Binder substitutions against a Sphingomonas DUF11 domain-containing protein

The target, a DUF11 domain-containing protein from Sphingomonas: MITRPMTAAVLVATAAAASAAAGPLQVSSSILVEARSAAADGTTRVTLVKPTKVTPGDKVIFVLAYRNSGAQPLANVVLDNPLPRQIAYRSANPGSPAPDVSVDGKTYGSLATLRVRSPDGSTRAASPNDVTSVRWRLASPLAAGSQGQFAFQAVLK

The starting design, a 63-residue minibinder: MTPKEVRELADQGKGEYDYDDFARLVMMEQLKQLEKMIKEADGEDRENLEIVYENLKKKLENQ

The site is a stretch of target strands and adjoining loops. Of the binder's three helices, the first lies near target Arg85, and the loop after it runs beside target Lys53 to Pro56. Helix 2 crosses target Ile31 and the segment from Asn81 to Ile87, while helix 3 meets target Leu25 to Ser29 and Val78 to Asp80.

All structures and changes in binding here are computed predictions, not measurements. Each round makes substitutions in the working design, the best binder so far.

1. Problem: What follows from changing Lys59 to Gln in helix 3? Solution: Computed binding goes up sharply. Both residues rest against target Ser28 and hydrogen-bond to the Ser29 backbone, so a neutral amide may simply suit this strand better than a charge that is costly to strip of water. Among other small shifts, binder Leu56 now reaches target Ser28. This becomes the working design.

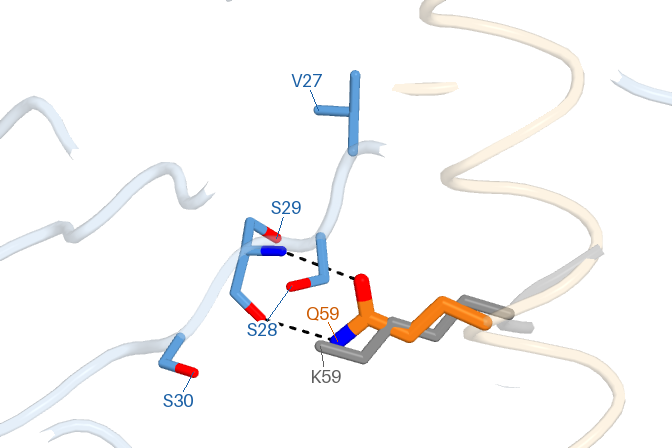
Lys59 to Gln, with the old side chain in gray, the new one in orange and target Val27 to Ser30 in blue. These views use one predicted model apiece and draw its polar contacts as dashes; a bond that most other predictions lack is treated as absent in the text.

2. Problem: How do Phe22 to Val and Val26 to Met in helix 2, with Leu56 to Arg in helix 3, fare? Solution: Predicted binding is about the same. Val22 keeps target Val54 but gives up Ile31, Ile87 and Leu156, while the longer Met26 holds target Ile31 and Pro84 and exchanges Phe62 for Gln86 and Ile87. Arg56 trades contact with target Ser28 for a hydrogen bond to Asn81. Gains may offset losses, and none of the substitutions is kept.

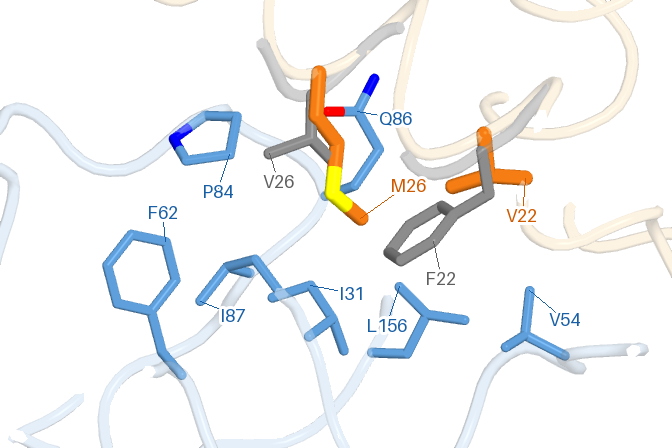
Phe22 to Val and Val26 to Met among target Ile31, Val54, Phe62, Pro84 and Ile87.

3. Problem: What does Glu29 to Ile in helix 2 do? Solution: The variant is a better predicted binder. Either side chain lies against target Pro84, but isoleucine is probably a better match for that nonpolar ring than a charged glutamate. Ile29 is carried forward.

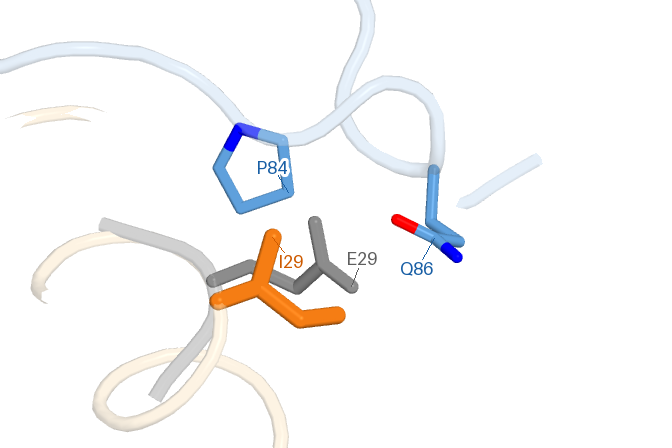
Glu29 to Ile beside target Pro84 and Gln86.

4. Problem: What is the effect of Asp18 to Glu in the binder's loop? Solution: Computed binding hardly moves. Aspartate only grazes target Thr52, whereas the longer glutamate forms a salt bridge with target Lys53. Competition from water may leave that pairing worth little. Asp18 stays.

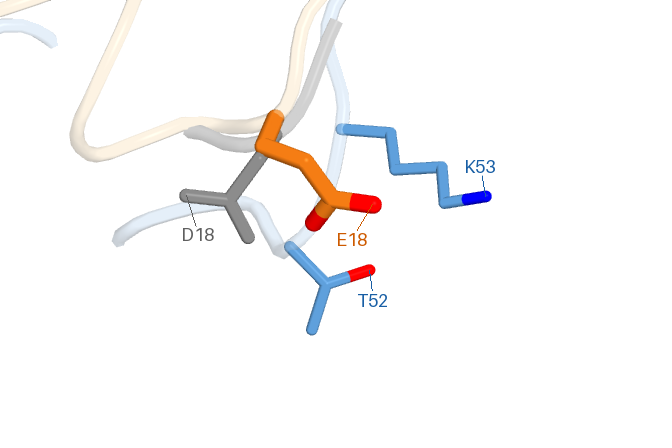
Asp18 to Glu near target Thr52 and Lys53.

5. Problem: How does Tyr17 to Phe, in the same loop, compare? Solution: It is predicted to bind about equally well. The backbone hydrogen bond to target Val54 and the packing against Val54 and Pro56 persist, and target Leu156 comes into contact. The hydroxyl seems dispensable, but the working design is unchanged.

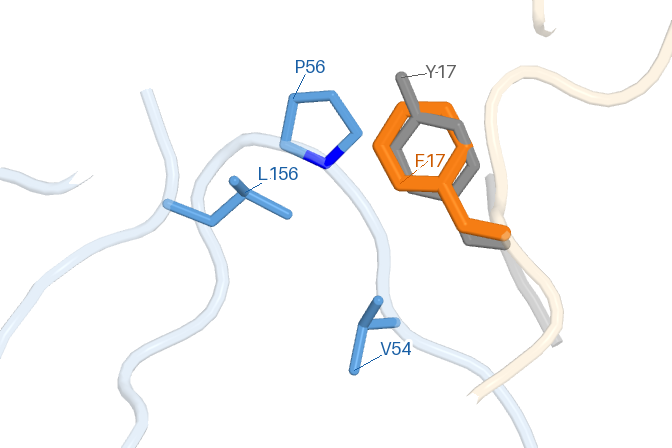
Tyr17 to Phe with target Val54, Pro56 and Leu156.

6. Problem: What happens with Gln59 to Asn in helix 3? Solution: This is expected to be a much weaker binder. The shorter amide still touches target Ser28 but bonds to the backbone of Val27 in place of Ser29. Binder Val52 and Leu56 also lose target Leu79 and Ser28, respectively, suggesting that glutamine's reach helps seat the helix. Gln59 is retained.

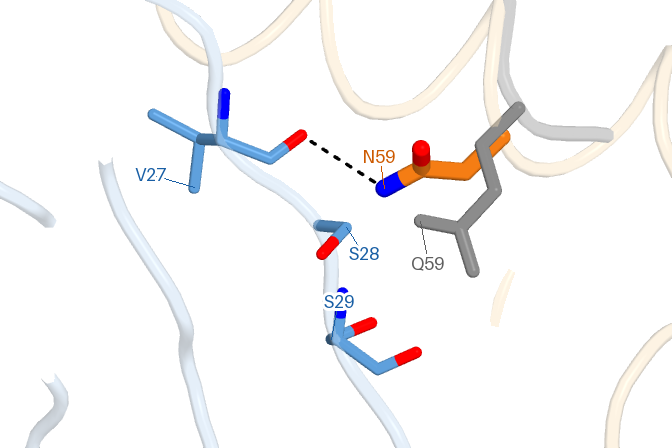
Gln59 to Asn along target Val27, Ser28 and Ser29.

7. Problem: What comes of Glu40 to Asp in helix 2? Solution: Predicted binding stays level. Glutamate merely brushes target Lys106 and aspartate has no lasting contact, so little seems to be at stake. The substitution is set aside.

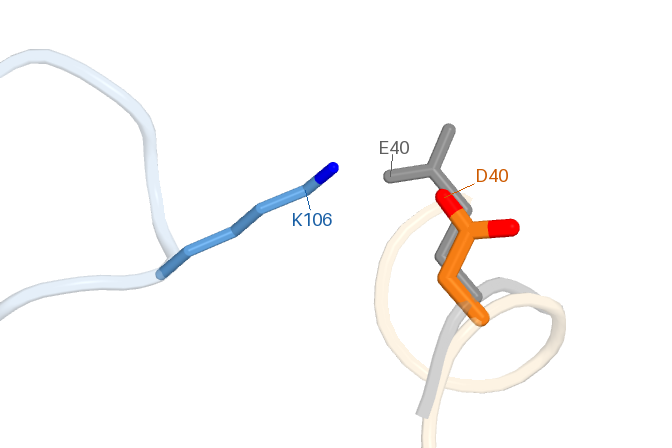
Glu40 to Asp near target Lys106.

8. Problem: How does the design respond to Leu34 to Glu in helix 2? Solution: It is predicted to bind worse. Glutamate still meets target Pro82, but binder Gln30 and Gln33 lose their hydrogen bonds to target Asn81 and the Leu83 backbone. A charge beside the proline ring plausibly unsettles this patch. Leu34 remains.

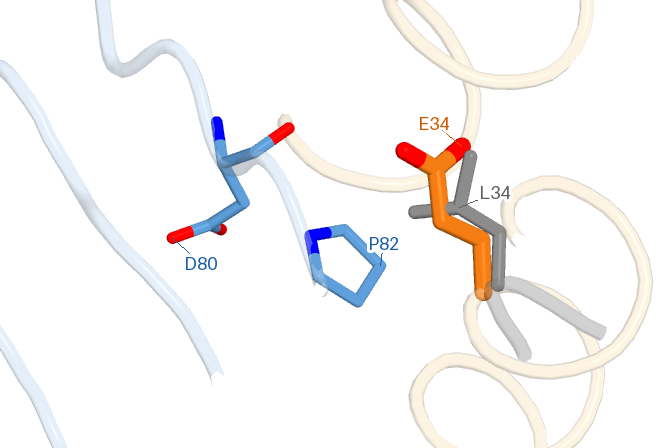
Leu34 to Glu beside target Asp80 and Pro82.

9. Problem: What does Met37 to Val, a turn further along, do? Solution: Computed binding goes down steeply. Methionine reaches target Pro82, while valine finds no stable partner. The binder shifts, losing the hydrogen bond to target Asn81 and helix 3's contacts with target Val78 and Leu79. The long, flexible side chain appears to help position both helices, and Met37 stays.

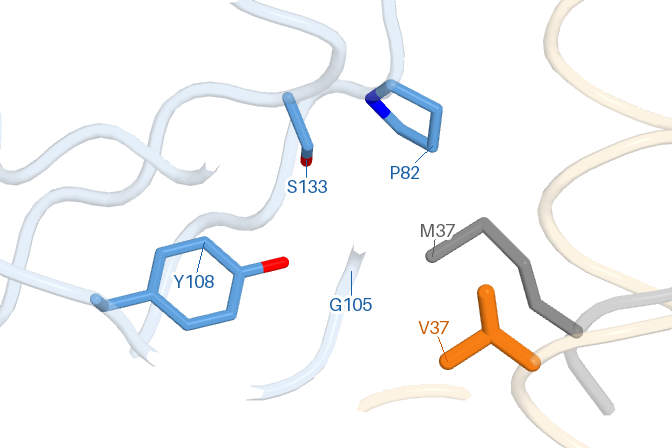
Met37 to Val with target Pro82, Gly105, Tyr108 and Ser133.

10. Problem: What results from Gln30 to Val in helix 2, plus Ile51 to Trp and Gln59 to Phe in helix 3? Solution: The variant is a far poorer predicted binder. Beforehand, the glutamines hydrogen-bond to target Asn81 and the backbones of Pro82 and Ser29, and Ile51 touches target Leu25. Afterwards the binder cannot be placed reliably, so its contacts are unknown. Lost hydrogen bonds and added bulk are plausible causes, but no single substitution can be blamed. All are dropped.

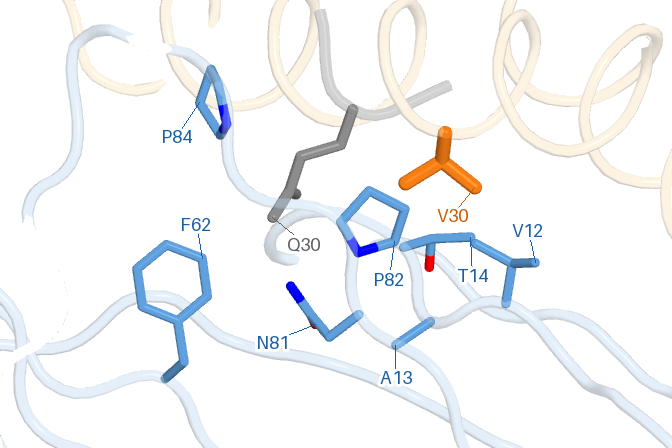
Gln30 to Val, with target residues including Phe62, Asn81, Pro82 and Pro84.

11. Problem: How does Asn55 to Leu in helix 3 fare? Solution: It is predicted to weaken binding greatly. Asparagine hydrogen-bonds to the backbone of target Leu25 and Val27. Leucine touches both but cannot make those bonds, probably leaving backbone groups covered and unpaired. Binder Ile51 and Leu56 lose their packing too. The working design keeps Asn55.

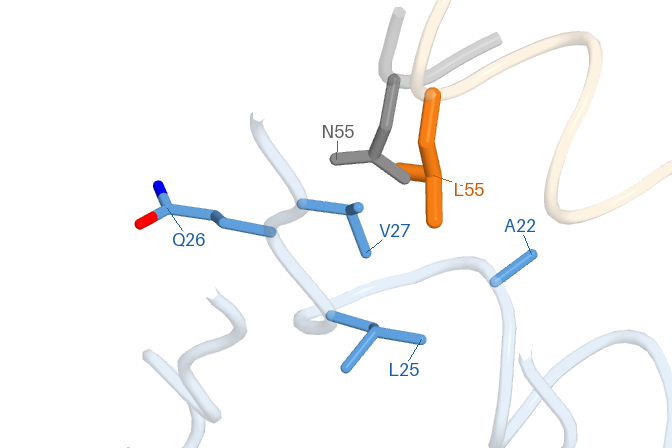
Asn55 to Leu against target Leu25, Gln26 and Val27.

12. Problem: What follows from Glu50 to Asp in helix 3? Solution: Computed binding is essentially unchanged. Neither residue has a persistent contact with the target, and the charge is conserved. Glu50 is left in place.

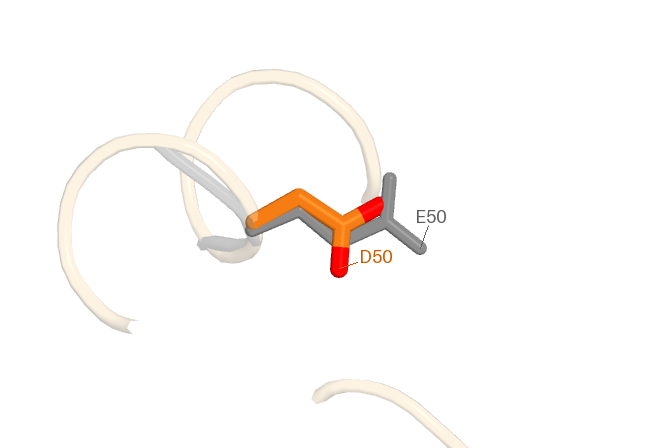
Glu50 to Asp, with no target residue near enough to show.

13. Problem: What happens when Tyr17 to Phe in the loop joins Ala23 to Tyr and Leu25 to Phe in helix 2? Solution: The result is expected to be a stronger binder. Where alanine scarcely reaches target Ile31, Tyr23 lies against it and hydrogen-bonds to the target's Ser29 backbone. Phe25 meets target Gln86, which the leucine does not, and binder Ala10 and Asp11 also engage that residue. Phe17 keeps its backbone bond to target Val54 while its packing moves to Leu156. Since Phe17 alone changes little in round 5, the helix 2 pair probably contributes, though neither is isolated. All three enter the working design.

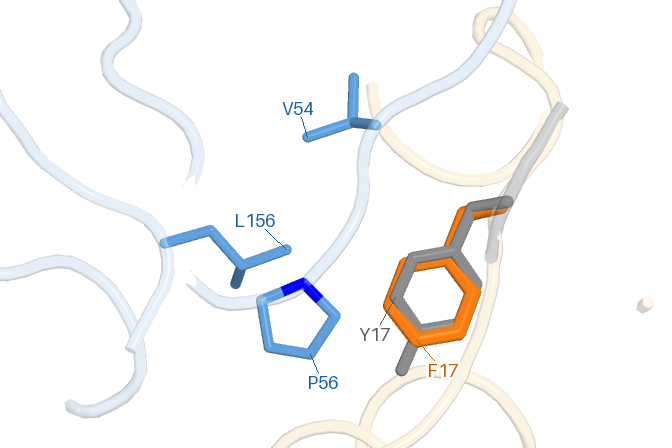
Tyr17 to Phe beside target Val54, Pro56 and Leu156.

14. Problem: What is the effect of Gly15 to Gln and Phe17 to Gln in the loop, with Asn55 to Val in helix 3? Solution: Predicted binding falls a long way. Position 15 stays at the fringe of the site, and Gln17 keeps the backbone bond to target Val54 but loses Leu156. Val55 forfeits the hydrogen bonds to target Leu25 and Val27. That echoes round 11, although the loop substitutions may share the cost. None is adopted.

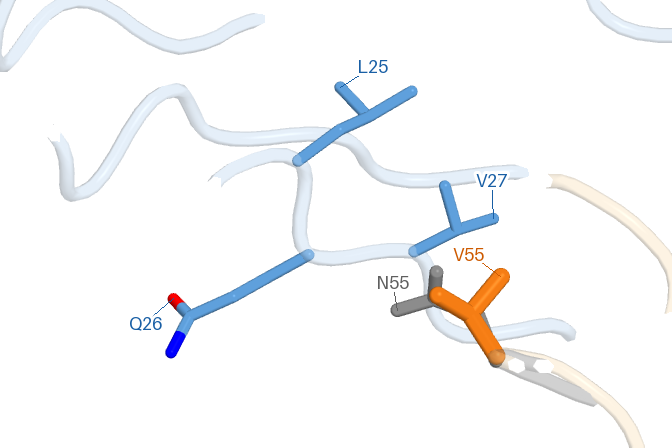
Asn55 to Val against target Leu25, Gln26 and Val27.

15. Problem: What does Glu44 to Ser in helix 3 do? Solution: The variant is a comparable predicted binder. Glutamate touches and hydrogen-bonds to target Asn76, and serine does neither, so this peripheral bond appears to add little. Glu44 stays.

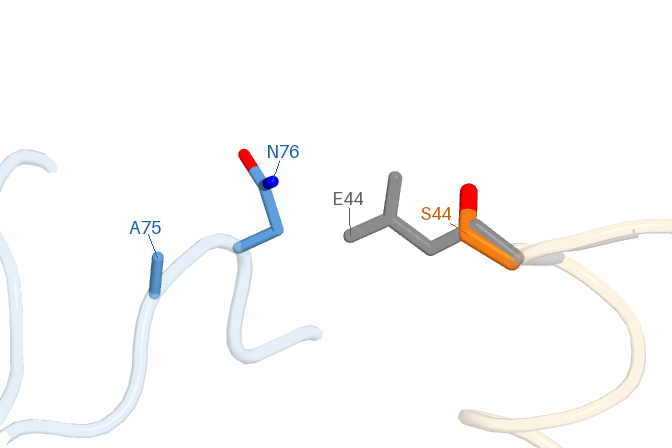
Glu44 to Ser near target Ala75 and Asn76.

16. Problem: How do Tyr23 to Gln and Phe25 to Leu in helix 2, with Glu44 to Gln in helix 3, compare? Solution: Computed binding goes down. Gln23 preserves the bond to the target's Ser29 backbone but not the packing against Ile31. Binder Leu25 and Gln44 lose target Gln86 and Asn76, respectively. Because losing Asn76 is tolerated in round 15, the missing rings are the likelier cause, singly or together. The working design stands.

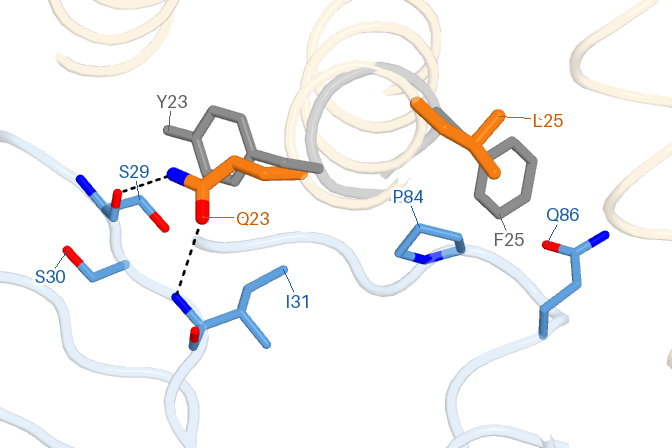
Tyr23 to Gln and Phe25 to Leu with target Ser29, Ile31, Pro84 and Gln86.

17. Problem: What comes of Gly15 to Phe in the loop? Solution: It is predicted to weaken binding. Both residues only skim target Val54 to Pro56, so the contacts do not explain the result. The loop may need a backbone shape that glycine adopts more easily. Gly15 is kept.

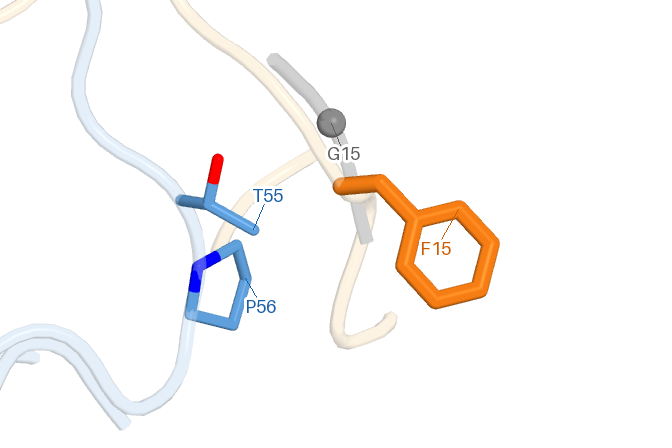
Gly15 to Phe near target Thr55 and Pro56.

18. Problem: How does Tyr19 to Trp in helix 2 fare? Solution: Expected binding is much the same. Tryptophan retains the hydrogen bonds to the backbones of target Ile31 and Thr52 and still rests on Lys50 and Pro51, though it loses packing against Ile31. Either ring seems to serve, and Tyr19 remains.

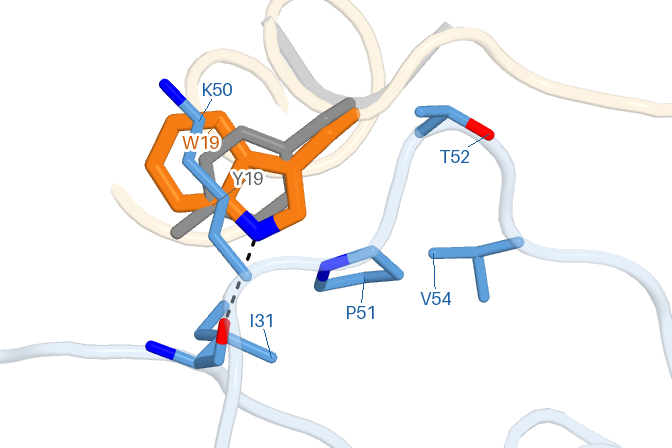
Tyr19 to Trp among target Ile31, Lys50, Pro51 and Thr52.

19. Problem: What follows from Arg7 to Met in helix 1? Solution: Computed binding holds steady. Methionine removes a positive charge close to target Arg85 but makes only glancing contact with Arg85 and Gln86. Any repulsion is presumably mild, and the substitution is not taken up.

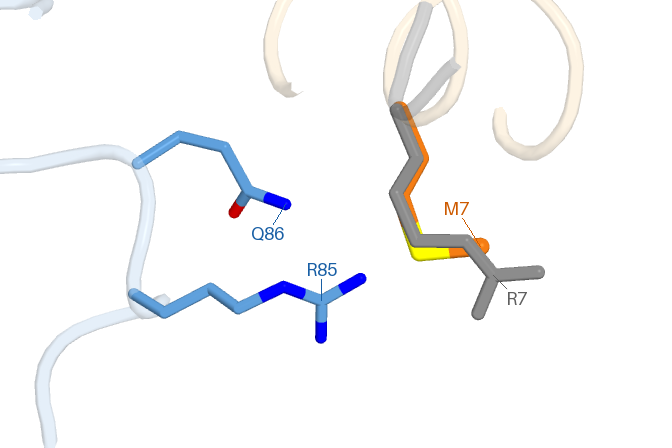
Arg7 to Met near target Arg85 and Gln86.

The best design overall is that of round 13, a far better predicted binder than the start. It carries Tyr17 to Phe, Ala23 to Tyr, Leu25 to Phe, Glu29 to Ile and Lys59 to Gln.

Its sequence: MTPKEVRELADQGKGEFDYDDFYRFVMMIQLKQLEKMIKEADGEDRENLEIVYENLKKQLENQ

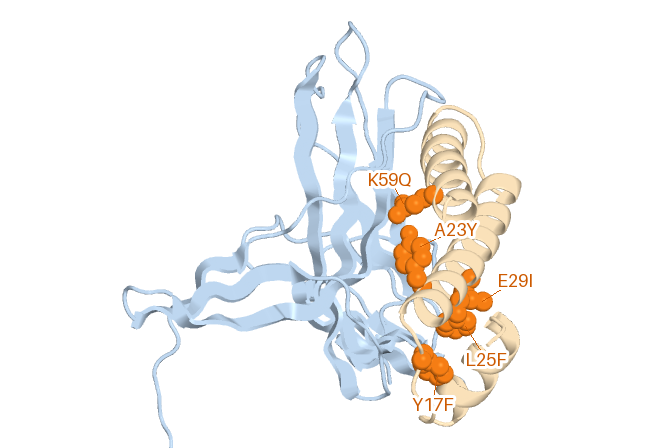
The final complex, with the target in pale blue, the binder in pale orange and side chains that differ from the start as orange spheres.

The predictions favor a binder that offers neutral hydrogen-bonding side chains of suitable length to the target backbone from Leu25 to Ser29, above all Asn55 and Gln59. Over target Pro82 and Pro84 they favor nonpolar side chains: binder Ile29, Leu34 and the long Met37. Aromatic residues at binder positions 23 and 25, facing target Ile31 and Gln86, are supported as a pair. Binder Gln30 and Phe22 supply further hydrogen bonds and packing, though neither is tested alone.

Binder position 17 accepts Tyr or Phe, position 19 accepts Tyr or Trp, and the single substitutions at 7, 18, 40, 44 and 50 make little predicted difference. The changes to avoid in the binder, by these predictions, are a nonpolar residue at 55, lysine or a shorter amide at 59, a short branched side chain at 37, a negative charge at 29 or 34, and a bulky ring in place of Gly15.